Substitutions in a minibinder against Rhizobium ClpS

Target, the ATP-dependent Clp protease adapter protein ClpS from Rhizobium: MANQVDLSPKTVTKPKVERPRLYKVLLHNDDYTPREFVVLVLKVVFRMGAETSQRVMMTAHRMGSCVVVVCTKDVAETKVKEAMDLAKEAAFPLLFTAEPEE

Starting design, an 80-residue minibinder: MKKKKKKIKEEYKKLKKELEKFAKKSNGKNKKLLKVLIKLIKEILEQLEYDDDDDEDEDDDLQEMLEILKWLFEMMEKKQ

Predicted starting complex, target first:
């Protein structure tokens, strides 16, 4: 008889906790929002440094959009809401979205 | 290091006062943008009150944001 090679780890004792799905936050290009405001939002809401915020803004300009961050759904939705509220309060059409990474 | 962060704080406070004064004279979209900038400065100052960390990268980031805020304010002043 072969040794026990078909051992399934027991996961029955785990609480009902699944790994959260990851979500991408996207910055979308528009022709009306000043790039300095876009950079400011990236730095304040998403805690980006100077180099990364400039690169993300320029990528969105060139490609139409750019991934800002990958995080859990709740964090992504909160960050999108924070960024979108700032844009709306400043009367800019700046758009951020969140979508599942997978 | 403490002197740099304290000086940066003072610049943010000064800019906030200037924005508030200008916002009273502003209407429409300029006033909306000014209120957003004032809100952001308030949040930055609140975080600085609780953060006693001497992080050179943080000081550089704070200075860069300050320059962006000043640029946006100057843009509004010139167009009004």
């Amino acid at each position: 008889m072969a040794n026990q090679v078909d051992l399934s780890p027991k996961t029955v004792t785990k609480p009902k906790v699944e790994r959260p799905r990851l979500y991408k936050v996207l910055l979308h290009n528009d022709d009306y929002t000043p790039r300095e405001f876009v950079v400011l939002v990236l730095k304040v809401v998403f805690r980006m440094g100077a180099e990364t915020s400039q690169r993300v803004m320029m990528t969105a300009h060139r490609m139409g959009s750019c991934v800002v961050v990958v995080c859990t759904k709740d964090v992504a939705e909160t960050k999108v809401k924070e960024a979108m509220d700032l844009a709306k309060e400043a009367a800019f059409p700046l758009l951020f979205t969140a979508e599942p990474e997978e | 290091m403490k002197k740099k962060k304290k000086k940066i704080k003072e610049e943010y406070k000064k800019l906030k006062k200037e924005l508030e004064k200008f916002a009273k004279k502003s209407n429409g979209k300029n006033k909306k943008l000014l209120k957003v900038l004032i809100k952001l400065i308030k949040e930055i100052l609140e975080q600085l009150e609780y953060d006693d960390d001497d992080d050179e990268d943080e000081d550089d980031d704070l200075q860069e944001m300050l320059e962006i805020l000043k640029w946006l304010f100057e843009m509004m002043e010139k167009k009004q």

The site is a nonpolar patch formed by target Phe37, Leu40, Val44, Leu86, Ala90 and Phe92, bordered by the charged Glu36, Lys43 and Glu89. The binder covers it with its second and third helices. All structures and binding effects described here are predicted by computation, and none has been measured. Each round modifies the incumbent, the best design so far, and every substitution is in the binder.

Round 1. Val36Gly + Lys39Met + Glu64Gln. On helix 2, Val36 rests against target Phe37, Glu89 and Ala90, and Lys39 forms a salt bridge with target Glu89. On helix 3, Glu64 pairs with target Lys43. The variant is predicted to bind much more weakly and has no reliable placement on the target. Removing a nonpolar side chain and two charge pairs is a plausible cause, though their shares cannot be separated.

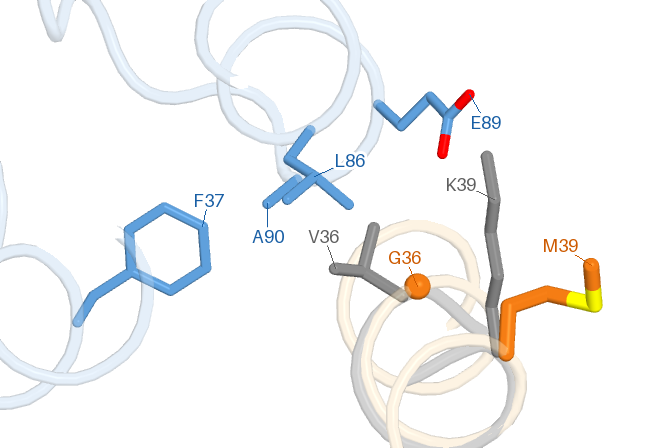
Val36Gly and Lys39Met laid onto the earlier pose, with old side chains gray, new ones orange, and target Phe37, Leu86, Glu89 and Ala90 blue. Only one of the repeated predictions is pictured each time, with dashes for its possible hydrogen bonds; a bond that most other predictions lack is treated as absent in the text.

Round 2. Lys32Met changes a helix 2 residue that only grazes target Glu89, Ala90 and Ala91. Predicted affinity decreases sharply, and the binding geometry becomes uncertain. Such light contacts do not explain the loss, although the lysine may offer longer-range attraction to target Glu89.

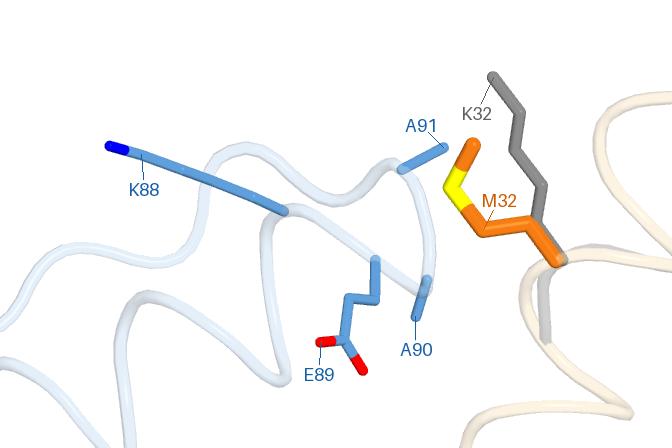
Lys32Met overlaid on the earlier pose beside target Lys88, Glu89, Ala90 and Ala91.

Round 3. Val36Ile + Asp61Tyr. Val36 sits against target Phe37, Glu89 and Ala90, while Asp61 on helix 3 makes a salt bridge to target Lys43. The pair is expected to hurt badly. No dependable complex emerges, perhaps because both replacements need more room and one gives up a polar contact.

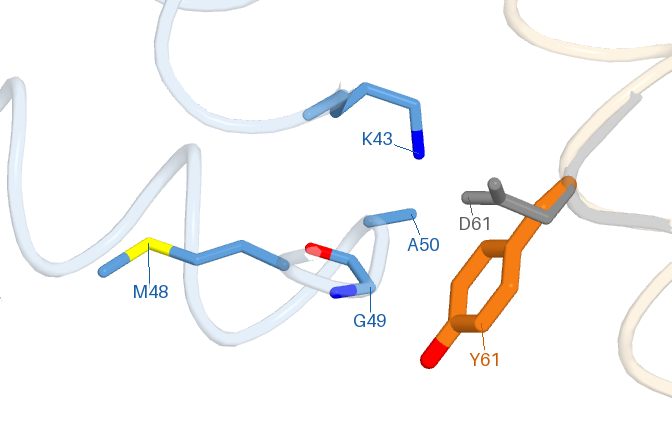
Asp61Tyr overlaid on the earlier pose near target Lys43, Met48, Gly49 and Ala50.

Round 4. Gln47Tyr + Glu64Lys. Gln47 on helix 2 brushes target Arg47, and Glu64 pairs with target Lys43. Together the substitutions are predicted to weaken binding greatly, leaving the pose unresolved. The charge reversal probably sets two lysines against each other, though the tyrosine may also contribute.

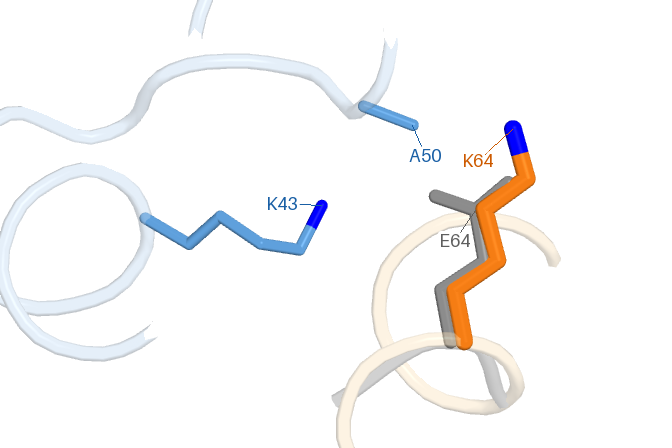
Glu64Lys overlaid on the earlier pose with target Lys43 and Ala50.

Round 5. Met65Glu replaces a helix 3 side chain lying against target Lys43. It is predicted to be very harmful, and the binder finds no well-defined position. An acid near a lysine might seem attractive, but binder Asp61 and Glu64 already serve that partner. A third carboxylate may repel them or be costly to shield from water.

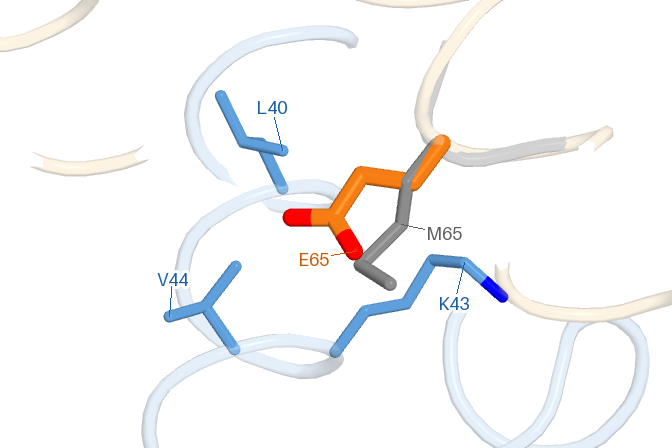
Met65Glu overlaid on the earlier pose by target Leu40, Lys43 and Val44.

Round 6. Glu64Val alters, on its own, one of the two acids paired with target Lys43. Predicted affinity falls steeply, with no trustworthy pose. Valine cannot make the salt bridge, and its branched side chain suits a helix less well, so both effects may be involved.

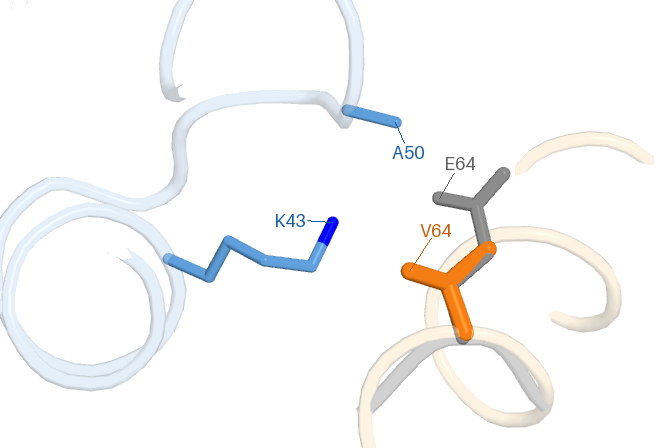
Glu64Val overlaid on the earlier pose near target Lys43 and Ala50.

Round 7. Asp61Ile + Glu64Trp exchanges both acidic partners of target Lys43 for hydrophobic residues. This design is predicted to bind more weakly, and its placement is uncertain. The lost charge pairing is a likely reason, but the contacts do not explain why the penalty is milder than for Glu64Val alone.

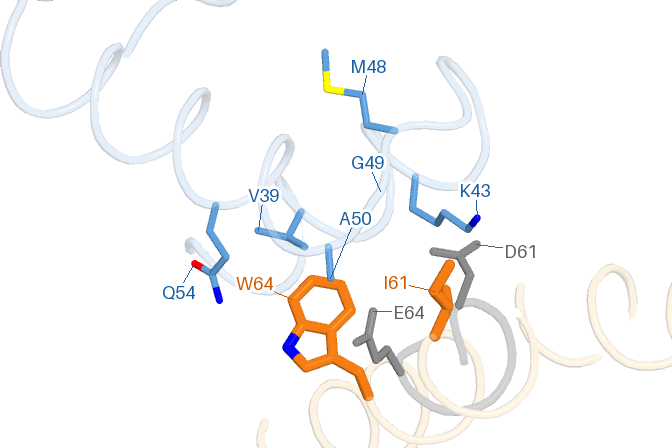
Asp61Ile and Glu64Trp with target Val39, Lys43, Met48, Gly49, Ala50 and Gln54.

Round 8. Asp61Asn turns an acid bridged to target Lys43 into an amide of similar size. It is predicted to strengthen binding, and the variant becomes the incumbent. Asn61 hydrogen-bonds to target Lys43 and the backbone of target Met48, and lies against target Gly49. On helix 2, binder Lys39 gains contact with target Leu86, and binder Glu43 and Ile44 reach target Val44. Unlike a carboxylate, an amide can donate hydrogen bonds, which may let it engage the target loop and seat the binder more closely.

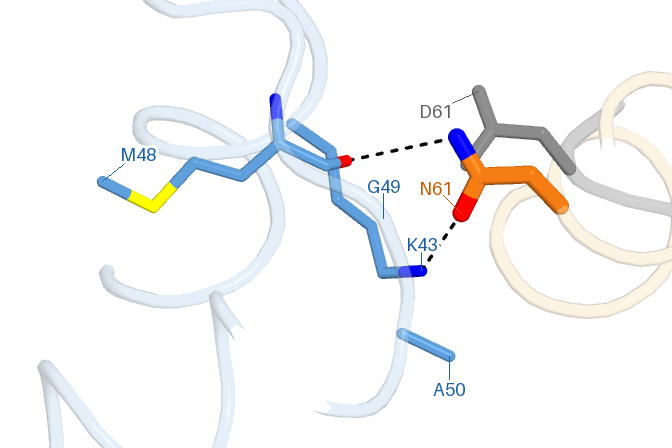
Asp61Asn with target Lys43, Met48, Gly49 and Ala50.

Round 9. Val36Leu + Leu40Asn + Trp71His. Val36 now touches target Phe37, Leu86, Glu89 and Ala90. Binder Leu40 nestles among target Leu40, Val44 and Leu86, and Trp71 on helix 3 leans on target Glu36. The combination is expected to hurt severely and yields no convincing complex. A polar asparagine in the hydrophobic center is one suspect, but it is not tested alone.

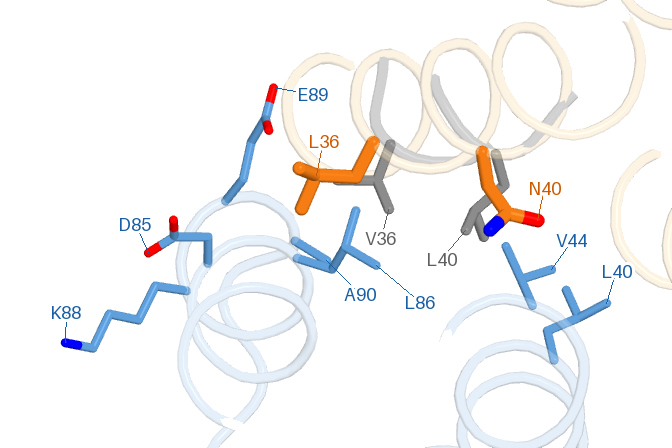
Val36Leu and Leu40Asn overlaid on the earlier pose against target Leu40, Val44, Leu86, Glu89 and Ala90.

Round 10. Lys39Glu + Ile68Leu + Leu72Tyr. Lys39 touches target Leu86 and pairs with target Glu89. On helix 3, Ile68 presses on target Glu36 and Leu40, which binder Leu72 only skims. The variant is predicted to bind far more weakly, without a settled pose. Repulsion from target Glu89 is plausible, possibly compounded by the altered shape of helix 3.

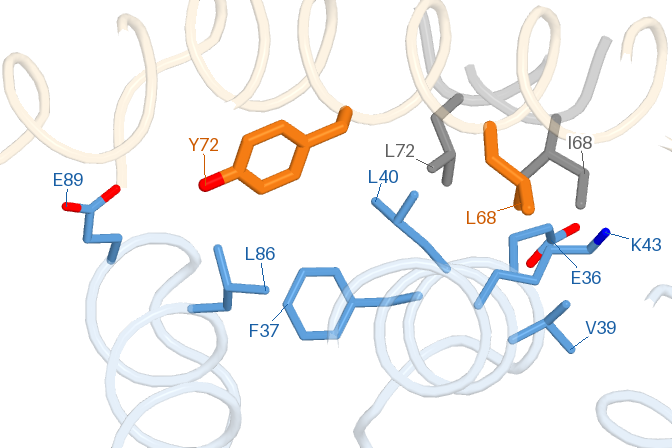
Ile68Leu and Leu72Tyr with target Glu36, Phe37, Val39, Leu40 and Lys43.

Round 11. Leu19Ile + Asp60Tyr. Neither Leu19 on helix 1 nor Asp60 on helix 3 has a lasting contact with the target. Predicted affinity increases, and both substitutions join Asn61 in the incumbent. Tyr60 reaches target Ala50, Ile19 stays out of the interface, and binder Leu33 loses contact with target Phe37. The aromatic ring probably extends the interface at its edge, although an indirect contribution from Ile19 cannot be excluded.

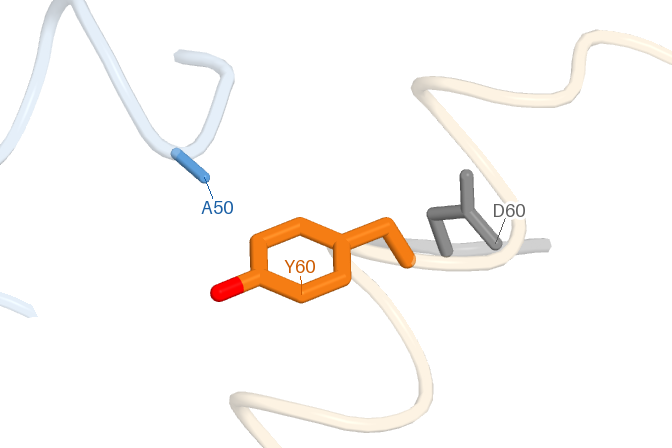
Asp60Tyr beside target Ala50.

Round 12. Lys32Glu + Leu33Ile + Val36Ile. All lie on helix 2, where Lys32 grazes target Glu89, Leu33 meets target Ala90 and Phe92, and Val36 meets target Phe37, Glu89 and Ala90. The set is predicted to be strongly harmful, with no clear binding arrangement. The new acid may repel target Glu89, and the isoleucines may fit the patch poorly.

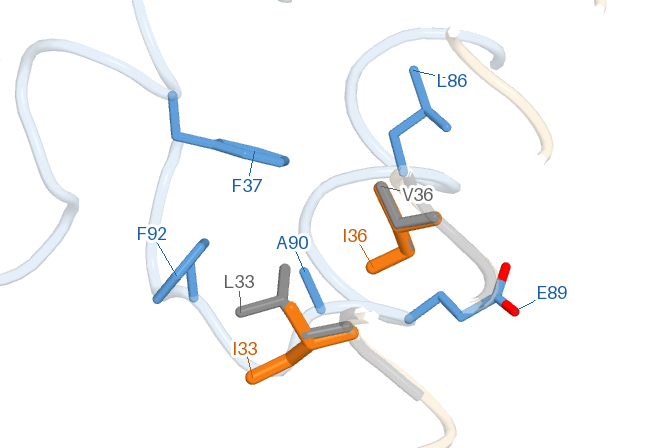
Val36Ile and Leu33Ile overlaid on the earlier pose with target Phe37, Leu86, Glu89, Ala90 and Phe92.

Round 13. Lys35Arg + Leu40Phe + Asn61Phe. Lys35 on helix 2 lightly touches target Glu89, and binder Leu40 contacts target Leu40, Val44 and Leu86. Asn61 lies by target Gly49 and hydrogen-bonds to target Lys43 and the backbone of target Met48 and Ala50. Predicted affinity drops a long way, and the pose is unreliable. Phenylalanine cannot reproduce the amide's hydrogen bonds, and either ring could crowd the interface.

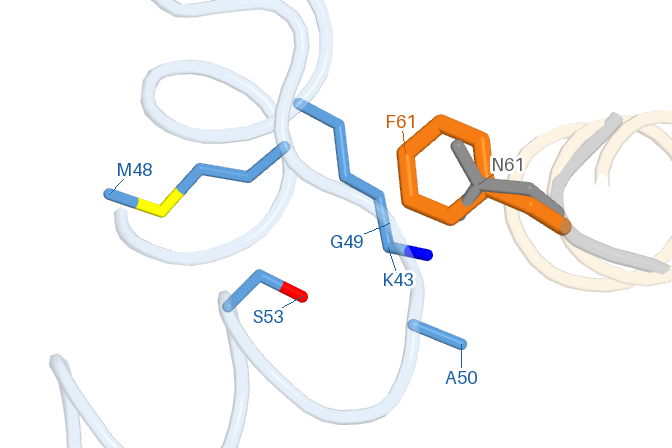
Asn61Phe overlaid on the earlier pose near target Lys43, Met48, Gly49, Ala50 and Ser53.

Round 14. Phe22Tyr adds a hydroxyl to a helix 1 residue with no persistent target contact. It is predicted to be harmless, leaving binding about the same, and is not carried forward. Tyr22 also stays clear of the target, which probably accounts for the indifference.

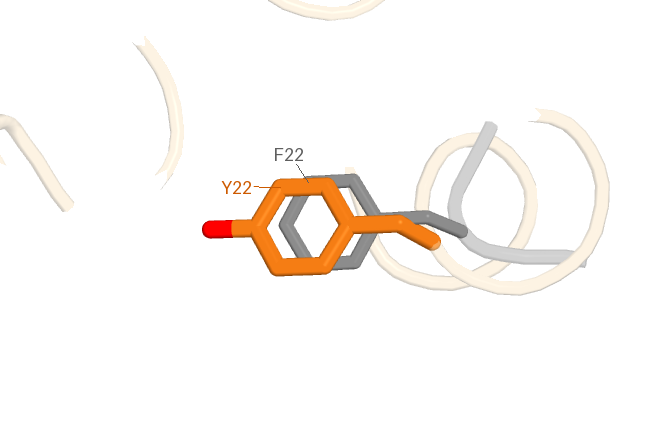
Phe22Tyr, with no target residue near enough to draw.

Round 15. Lys35Asp reverses a charge that makes only glancing contact with target Glu89. It is predicted to weaken binding greatly, and no firm placement results. The slight contact does not account for this. Repulsion from target Glu89 or aspartate's low preference for helices might.

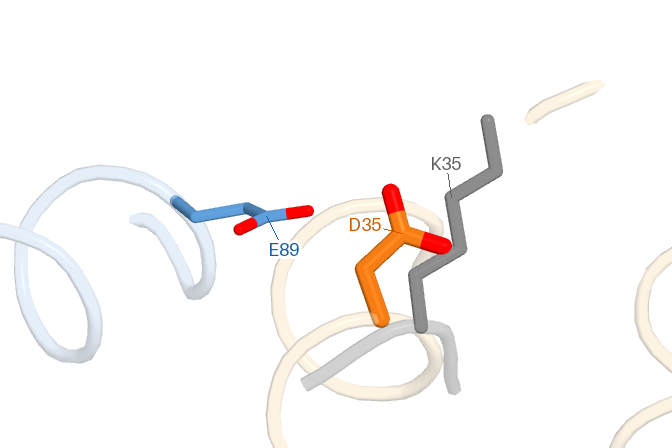
Lys35Asp overlaid on the earlier pose beside target Glu89.

Round 16. Val36Met + Leu40Pro + Tyr60Arg. Val36 contacts target Phe37, Glu89 and Ala90, binder Leu40 contacts target Leu40, Val44 and Leu86, and Tyr60 covers target Ala50. The variant is predicted to bind more weakly, and its pose shifts. Met36 lies against target Asp85, Leu86 and Glu89, Pro40 keeps only target Val44, and Arg60 still meets target Ala50. Binder Lys32 takes over the salt bridge to target Glu89 from binder Lys39, binder Leu33 trades target Phe92 for Glu89, and binder Glu43 leaves target Val44. Proline may distort helix 2 while the longer methionine displaces it from the nonpolar patch.

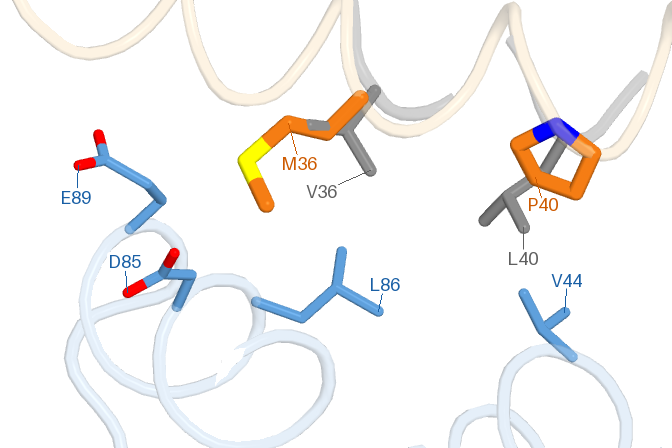
Val36Met and Leu40Pro, with the old binder laid onto the new pose, near target Val44, Asp85, Leu86 and Glu89.

Round 17. Val36Ala + Glu64Gln trims the side chain facing target Phe37, Glu89 and Ala90 and neutralizes the partner of target Lys43. These modest changes are expected to hurt a great deal, and the complex is poorly defined. Reduced packing, the lost salt bridge, or both could be responsible.

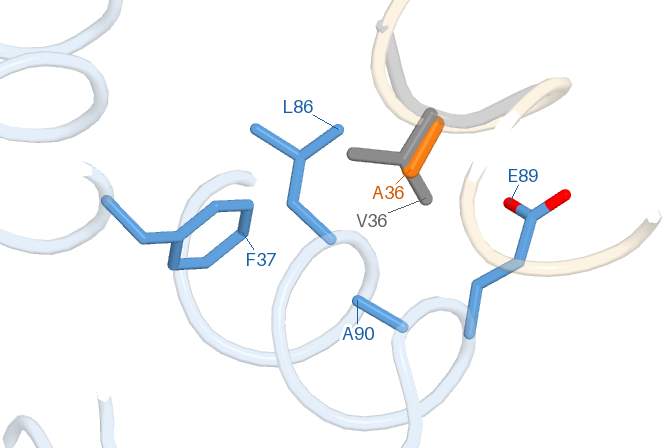
Val36Ala overlaid on the earlier pose with target Phe37, Leu86, Glu89 and Ala90.

Round 18. Glu64Val is tried again, now in an incumbent where Glu64 makes the only salt bridge to target Lys43. The design is predicted to bind much more weakly and lacks a credible pose. The same result in two backgrounds suggests that this glutamate matters whether binder position 61 is charged or neutral.

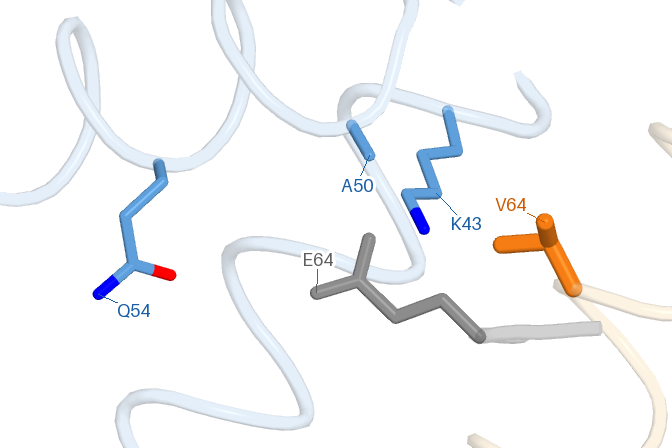
Glu64Val with target Lys43, Ala50 and Gln54.

Round 19. Leu33Lys + Met65Ser + Trp71Phe. Leu33 touches target Ala90 and Phe92, Met65 touches target Leu40 and Lys43, and Trp71 rests on target Glu36. The variant is predicted to bind more tightly, and all three substitutions are kept. Lys33 retains both contacts and adds a hydrogen bond to the backbone of target Ala90. Ser65 hardly reaches the target, and Phe71 stays on target Glu36. Binder Leu72 now meets target Glu36 and Phe37, and binder Glu64 meets target Ala50, while Asn61 loses its earlier hydrogen bonds to target Lys43 and Met48. Lysine's carbon chain may stand in for leucine, and the two smaller residues may let helix 3 settle closer, but none of the three is isolated.

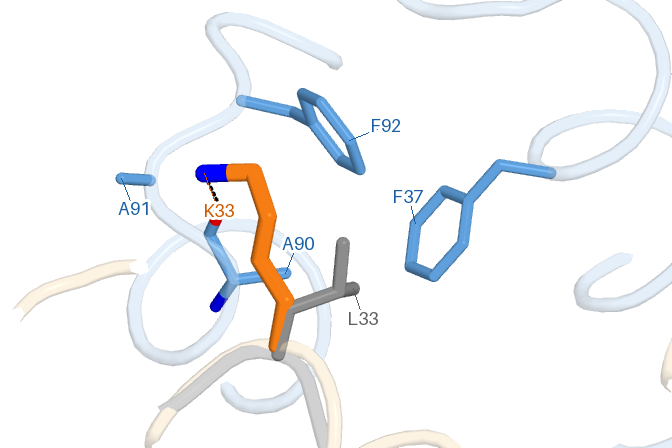
Leu33Lys with target Phe37, Ala90, Ala91 and Phe92.

The best design overall comes from round 19 and carries Leu19Ile + Leu33Lys + Asp60Tyr + Asp61Asn + Met65Ser + Trp71Phe. It is predicted to bind far more tightly than the start, with a confidently modelled interface.

Final sequence: MKKKKKKIKEEYKKLKKEIEKFAKKSNGKNKKKLKVLIKLIKEILEQLEYDDDDDEDEDYNLQESLEILKFLFEMMEKKQ

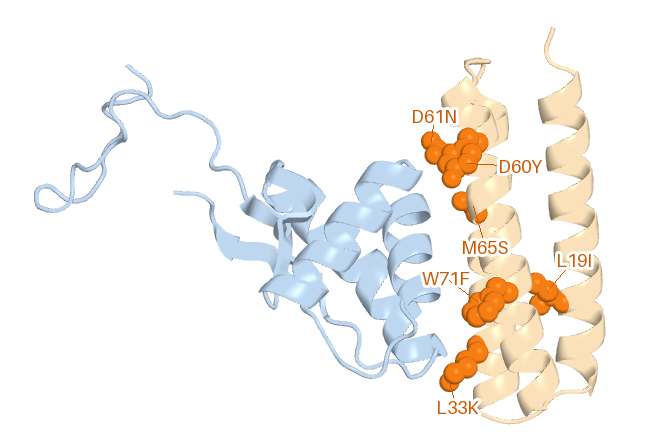
The whole final complex, with the target pale blue, the binder pale orange, and side chains that differ from the start as orange spheres.

On helix 2, the predictions favor aliphatic residues at the center: binder Val36 against target Phe37, Leu86 and Ala90, and binder Leu40 against target Leu40, Val44 and Leu86, with binder Ile44 alongside. Every variant that changes position 36 or 40 fares worse, though always with other substitutions present. Around this center they favor lysines, with binder Lys39 paired to target Glu89, Lys32 and Lys35 nearby, and Lys33 reaching the backbone of target Ala90.

On helix 3, they favor glutamate at 64, which in the final model pairs with target Lys43 and hydrogen-bonds to target Gln54. Position 61 suits a small neutral amide: Asn61 ends up hydrogen-bonded to the backbone of target Ala50 and, through its own backbone, to target Lys43. Binder Ile68, Leu69, Phe71 and Leu72 supply a nonpolar face for the target helix spanning Glu36 to Leu40. Tyrosine at 60 and smaller side chains at 65 and 71, like lysine at 33, are supported only as parts of combinations.

The predictions argue against acids near target Glu89, glutamate at binder position 65, loss of the charge at 64, bulky hydrophobic residues at 61, and polar or helix-breaking residues at 40.